The binder covers a surface of ribosome-binding factor A, from the Bacteroidota/Chlorobiota group, made of strands, neighbouring loops and flanking helices.

Target sequence: MSIRTERIAGEIMKALAAPLKRIAEELSAGFITVTEVRVSPDLQTARIYISVFGGRVTPTDVLAHIEEEEAGRLRAQVARSIQLRYAPQLRFYVDDSLDRAQRINALLDSVRPADEAEQGEGGATGEDDA

Starting design, a helical minibinder of 83 residues: PSAEAERALREAAAGGDPRSVVAVQLYIINNIIADPNLSPAEFRLYDSLFEAMLRAARRRGDREIIESVERLRRVVEERRAAQ

Every structure and outcome here is computed, with nothing measured in a laboratory. Each variant makes its swaps in the working design, the best binder so far.

## Variant 1

Problem: In binder helix 2, Ala23 rests on target Phe31 and Phe53, while Ala34 grazes target Lys14 and Ala17. What does Ala23Gly+Ala34Pro do to the predicted strength of the complex?

Solution: It weakens it greatly, and the swaps are dropped. No reliable binding arrangement emerges. Glycine and proline both tend to destabilize helices, so either may be responsible.

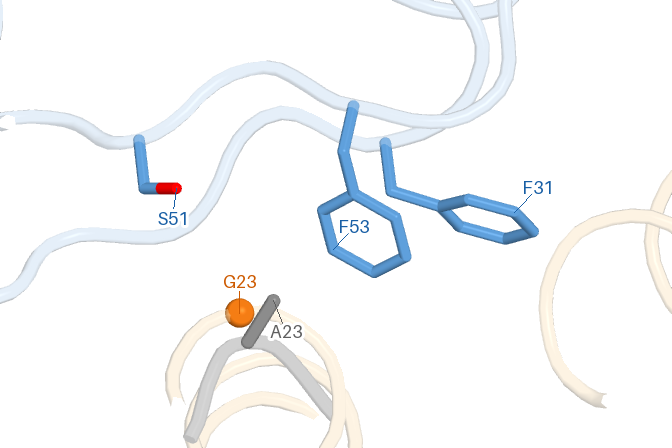
Binder Ala23Gly beside target Phe31 and Phe53, with the old side chain gray, the new orange and target residues blue. Here and below, any dashes link polar atoms that lie close in one sampled model; the description keeps to bonds found in a majority of the models.

## Variant 2

Problem: Binder Leu9, in helix 1, touches target Phe31; Val22, in helix 2, touches target Arg100 and Ile104. What does Leu9Phe+Val22Ala do to predicted affinity?

Solution: It lowers it sharply. Phe9 keeps its partner, Ala22 loses target Ile104, and the binder's N-terminal end loses links to target Glu25 and Ser28. The larger ring may displace helix 1, though neither swap is tested alone.

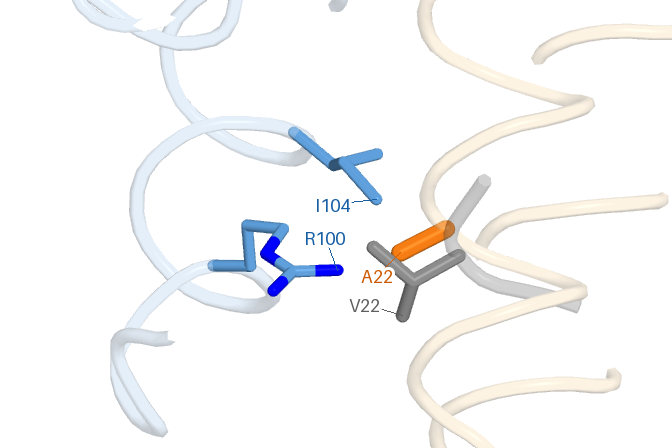
Binder Val22Ala beside target Arg100 and Ile104.

## Variant 3

Problem: In binder helix 4, Glu64 skims target Ala101, and Val75 skims target Leu108 and Val111. True or false: with Glu64Ser+Val75Leu, predicted binding falls below the working design's.

Solution: False; it is about equal, so the working design stays. Leu75 settles against target Val111, while binder Glu4 loses its hydrogen bond to target Ser28. These small changes may offset each other.

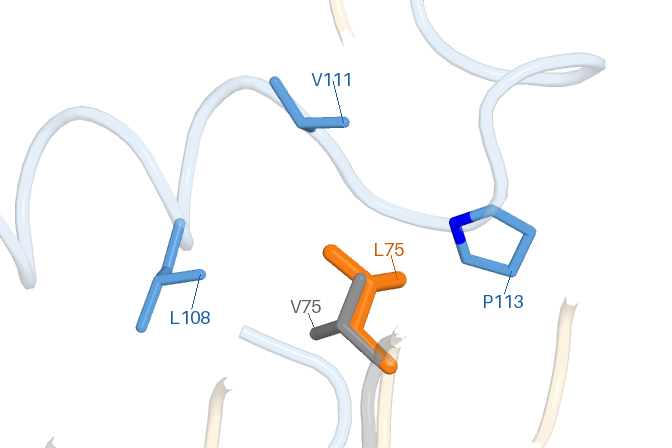
Binder Val75Leu beside target Leu108, Val111 and Pro113.

## Variant 4

Problem: Binder Arg19, in helix 2, lies against target Phe53 and Leu98. Does Arg19Glu improve predicted binding?

Solution: No, it stays about the same, and Arg19 remains. Glu19 forms a salt bridge with target Arg100, which perhaps only repays the lost packing.

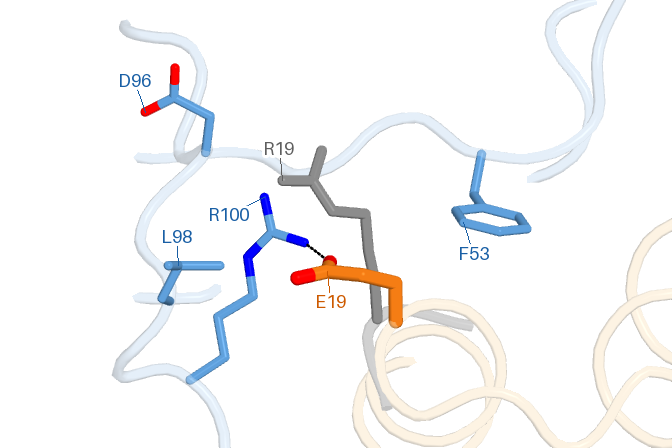
Binder Arg19Glu beside target Phe53, Leu98 and Arg100.

## Variant 5

Problem: In binder helix 2, Ser20 brushes target Phe53, and Ala23 sits on target Phe31 and Phe53. How does Ser20Ile+Ala23Tyr compare with the working design?

Solution: It is predicted to underperform badly. Ile20 meets target Phe53, and Tyr23 reaches target Ser51 and hydrogen-bonds to Arg100, but binder positions 8 and 23 both lose target Phe31. The added bulk may lever the binder off that ring.

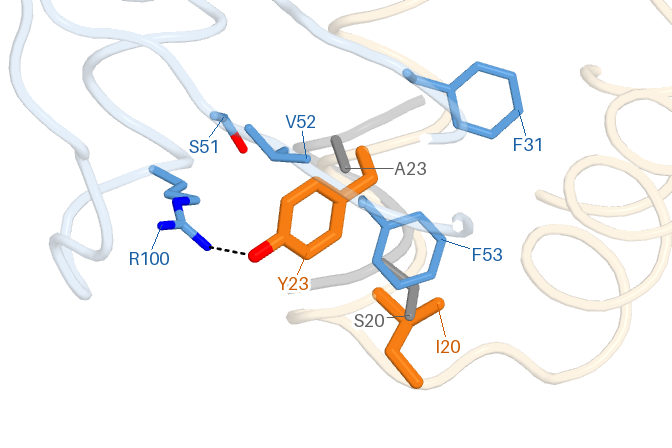
Binder Ser20Ile+Ala23Tyr beside target Phe31, Ser51, Phe53 and Arg100.

## Variant 6

Problem: Binder Val24, in helix 2, hardly reaches target Phe31; Leu72, in helix 4, leans on target Leu108. What does Val24Ala+Leu72Ile do to the complex's modelled strength?

Solution: Nothing notable, and neither swap is kept. Both new residues retain the old contacts, which suggests that these positions tolerate modest hydrophobic changes.

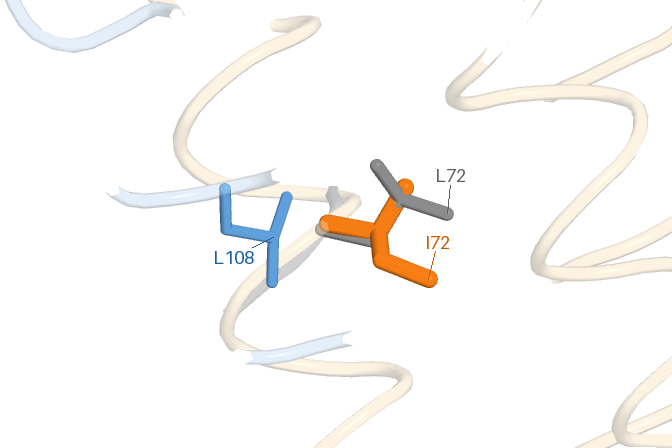
Binder Leu72Ile beside target Leu108.

## Variant 7

Problem: In binder helix 1, Ala8 nestles against target Gly30, Phe31 and Gly54, and Ala12 against target Phe31. What does Ala8Val+Ala12Leu do to expected affinity?

Solution: It lowers it. Val8 loses target Gly30, Leu12 moves to target Phe53, and binder Ala23 loses target Phe31. Larger side chains probably prevent the close approach that alanines allow.

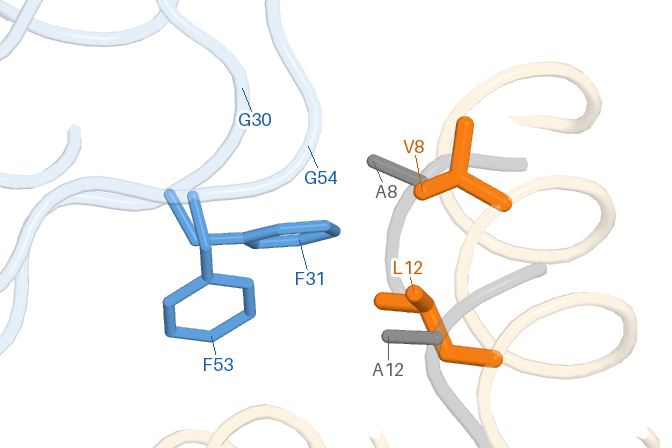
Binder Ala8Val+Ala12Leu beside target Gly30, Phe31, Phe53 and Gly54.

## Variant 8

Problem: Binder Ile29, in helix 2, contacts target Leu107 and Leu108; Val75 grazes target Leu108 and Val111. True or false: Ile29Leu+Val75Ala is predicted to bind less well.

Solution: False; it roughly matches the working design, which stays. Leu29 keeps both target leucines, while Ala75 has no lasting contact, so the valine's light touch probably contributes little.

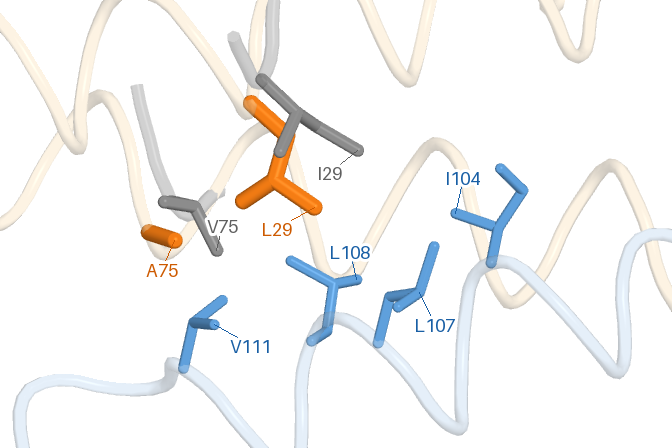
Binder Ile29Leu+Val75Ala beside target Leu107, Leu108 and Val111.

## Variant 9

Problem: In binder helix 2, Ala23 touches target Phe31 and Phe53, and Asn31 hydrogen-bonds to target Lys21. Does Ala23Met+Asn31Gly improve modelled binding?

Solution: No, it worsens it. Met23 keeps both rings and adds target Ser51, but Gly31 loses the hydrogen bond. That loss, glycine's flexibility or crowding by methionine could each contribute.

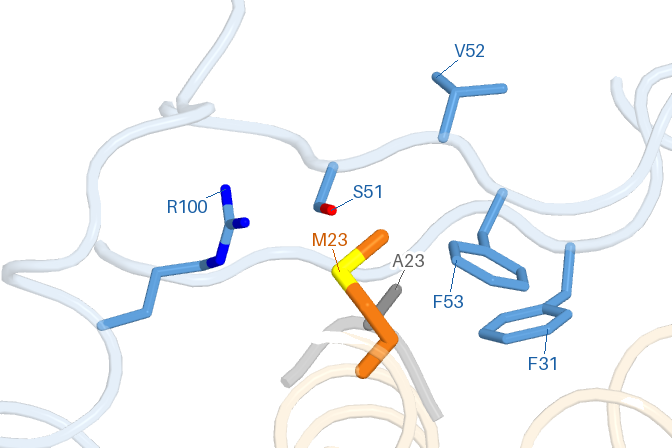
Binder Ala23Met beside target Phe31, Ser51 and Phe53.

## Variant 10

Problem: Binder Arg19 rests along target Phe53 and Leu98. Evaluate Arg19Lys, which keeps the positive charge, against the working design.

Solution: It is predicted to match it, and is not adopted. Lys19 trades the packing for a hydrogen bond to the backbone of target Asp96. This position seems to accept several long, charged side chains.

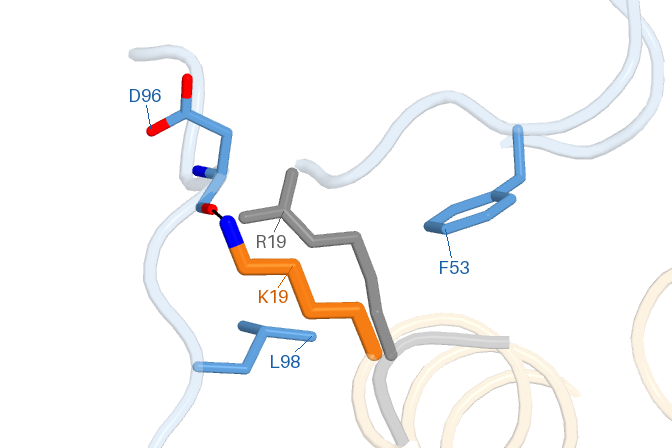
Binder Arg19Lys beside target Phe53, Asp96 and Leu98.

## Variant 11

Problem: Binder Ser20 lightly touches target Phe53, and Asn31 hydrogen-bonds to target Lys21. What does Ser20Trp+Asn31Gln do to the complex's computed strength?

Solution: It weakens it severely. The binder cannot be placed reliably, so there are no contacts to interpret. Tryptophan may be too large here, though the longer glutamine could also matter.

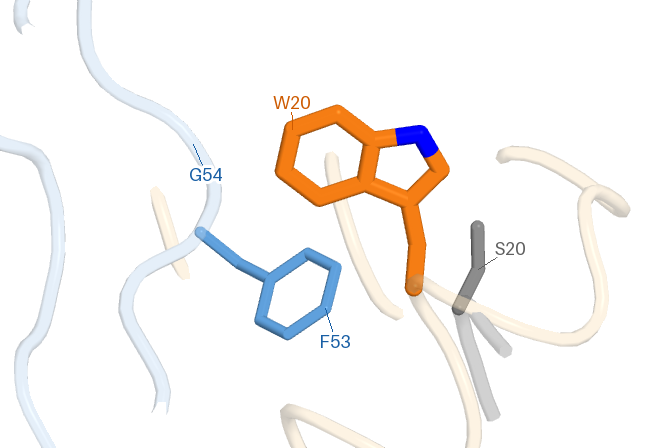
Binder Ser20Trp beside target Phe53 and Gly54.

## Variant 12

Problem: In binder helix 2, Asn30 touches target Thr33 and hydrogen-bonds to the backbone of target Val34; Ile32 meets target Val111. What does Asn30Gln+Ile32Pro do to predicted affinity?

Solution: It lowers it. Gln30 preserves the hydrogen bond and reaches target Met13, but Pro32 loses its contact and binder Ile29 loses target Leu107. Proline plausibly distorts the helix, although its effect is not isolated.

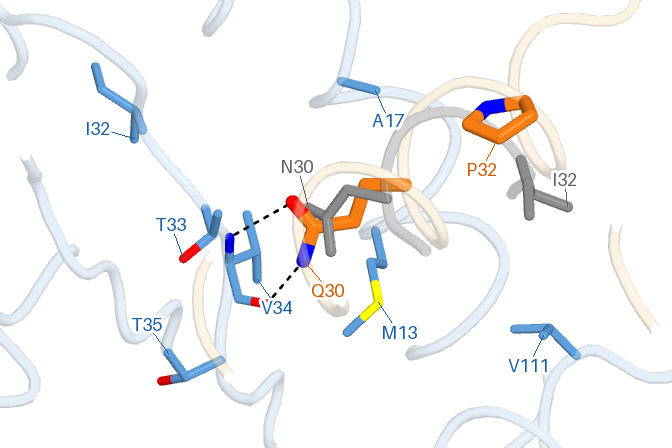
Binder Asn30Gln+Ile32Pro beside target Met13, Thr33, Val34 and Val111.

## Variant 13

Problem: Binder Val22 contacts target Arg100 and Ile104; Glu77, in binder helix 4, has no regular target partner. True or false: Val22Ala+Glu77Asp is expected to bind less well.

Solution: False; predicted binding improves, and both swaps join the working design. Ala22 keeps only target Arg100, and Asp77 finds no partner, so the contacts do not explain the gain. Since Val22Ala also appears in variant 2, Leu9Phe looks the likelier cause of that decline.

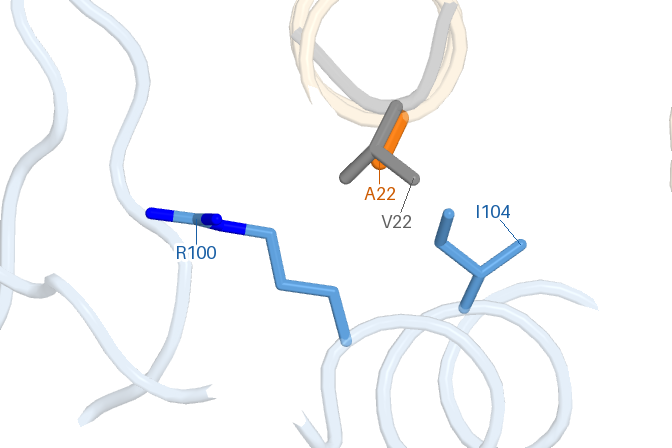
Binder Val22Ala beside target Arg100 and Ile104.

## Variant 14

Problem: Binder Asn31 hydrogen-bonds to target Lys21; Arg59, in binder helix 3, makes no persistent target contact. Does Asn31Asp+Arg59Glu improve predicted binding?

Solution: Yes, and both swaps are carried forward. Asp31 forms a salt bridge with target Lys21, while Glu59 stays outside the interface. Pairing opposite charges without changing side-chain length is a plausible reason, but Glu59 may contribute too.

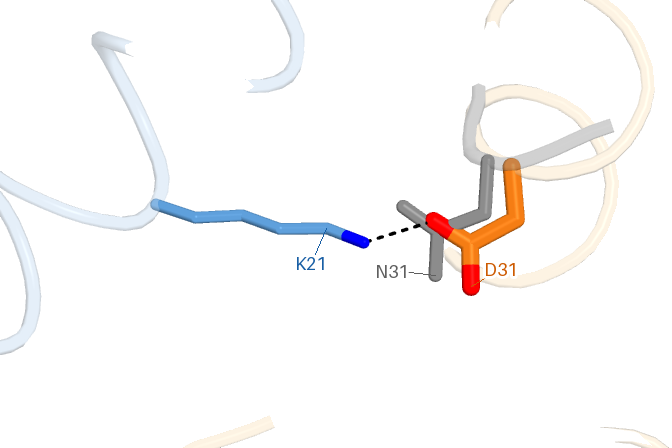
Binder Asn31Asp beside target Lys21.

## Variant 15

Problem: In binder helix 2, Tyr27 lies against target Lys21, Phe31 and Thr33; Asn30 touches target Thr33 and hydrogen-bonds to Val34's backbone. How does Tyr27Trp+Asn30Ile compare with the working design?

Solution: It is predicted to fall far short, with no dependable placement on the target. Isoleucine's side chain cannot make that hydrogen bond, and tryptophan may overfill tyrosine's space.

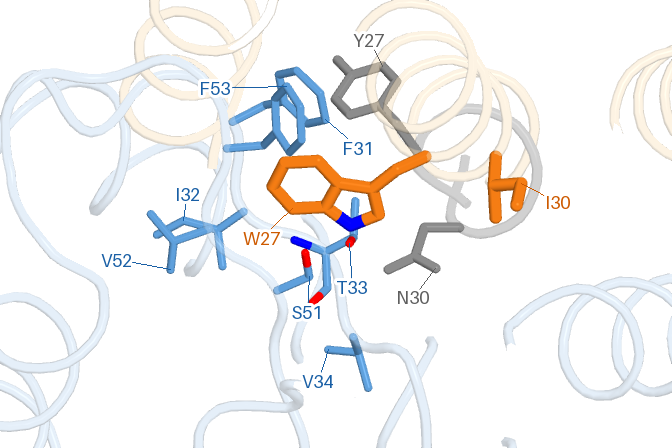
Binder Tyr27Trp+Asn30Ile, overlaid on the earlier design's pose, beside target Phe31, Thr33 and Val34.

## Variant 16

Problem: Binder Glu4, in helix 1, touches target Ser28 and Gly30; Ala23 sits on target Phe31 and Phe53. What does Glu4Ile+Ala23Gln do to the complex's predicted strength?

Solution: It weakens it. The binder shifts: Ile4 only grazes target Gly54, and Gln23 exchanges target Phe31 for Leu98. A long polar side chain may fit poorly against the rings, though either swap could drive the movement.

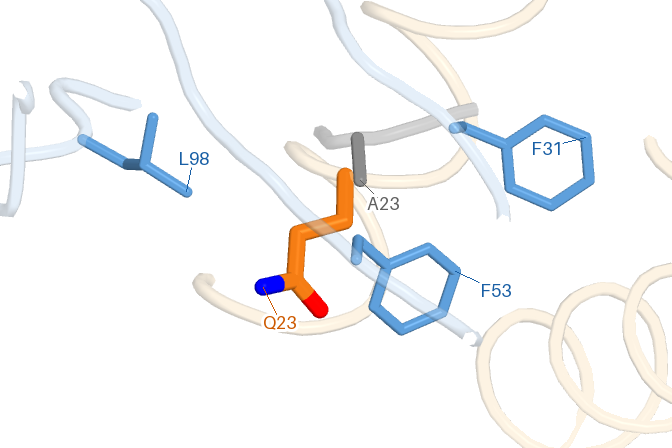
Binder Ala23Gln beside target Phe31, Phe53 and Leu98.

## Variant 17

Problem: Binder Ile29 presses against target Leu107 and Leu108. What does Ile29Thr do to computed affinity?

Solution: It raises it, and the swap is kept. Thr29 retains only target Leu107, while binder Leu26 gains target Thr33. The smaller side chain may let helix 2 settle differently against the strands, but the contacts offer only a partial explanation.

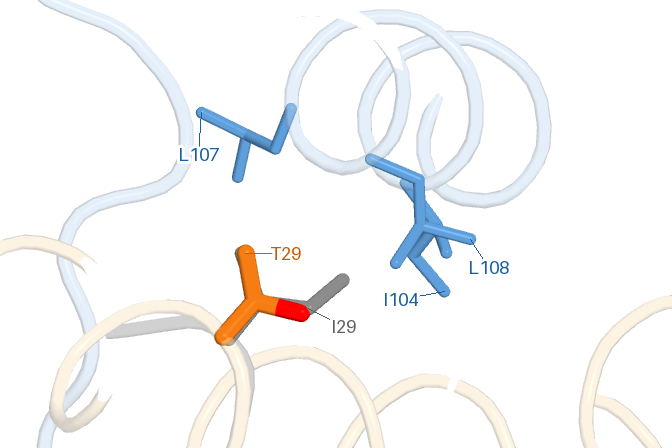
Binder Ile29Thr beside target Ile104, Leu107 and Leu108.

## What the predictions favor

The best design carries Val22Ala+Ile29Thr+Asn31Asp+Arg59Glu+Glu77Asp and is predicted to bind far better than the start.

Final sequence: PSAEAERALREAAAGGDPRSVAAVQLYITNDIIADPNLSPAEFRLYDSLFEAMLRAARERGDREIIESVERLRRVVDERRAAQ

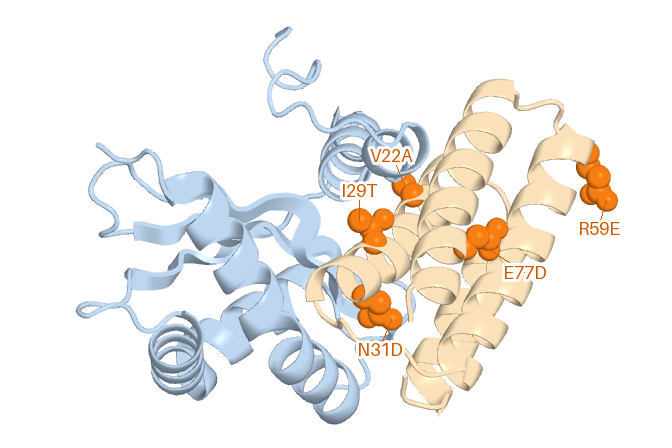
The final complex, with the target pale blue, the binder pale orange and side chains changed from the start as orange spheres.

The predictions favor a binder whose helix 2 carries the interface. Against the target's strands, they favor small residues at binder positions 8, 12, 20 and 23, around target Phe31 and Phe53, with binder Leu9, Leu26 and Tyr27 supplying larger packing surfaces. They also favor a hydrogen-bonding amide at binder position 30, facing target Val34's backbone, and an aspartate at 31, facing target Lys21.

Along the target helix from Arg100 to Val111, the favored design has compact Ala22 and Thr29 alongside hydrophobic Ile32, Ile33 and Leu72. Binder positions 19, 24, 64 and 75 appear tolerant.

The predictions discourage extra bulk near the target's two phenylalanines, glycine or proline within helix 2, and removal of the polar side chains at binder positions 30 and 31. Most of these lessons are inferred from paired swaps; of those retained, only Ile29Thr is tested alone.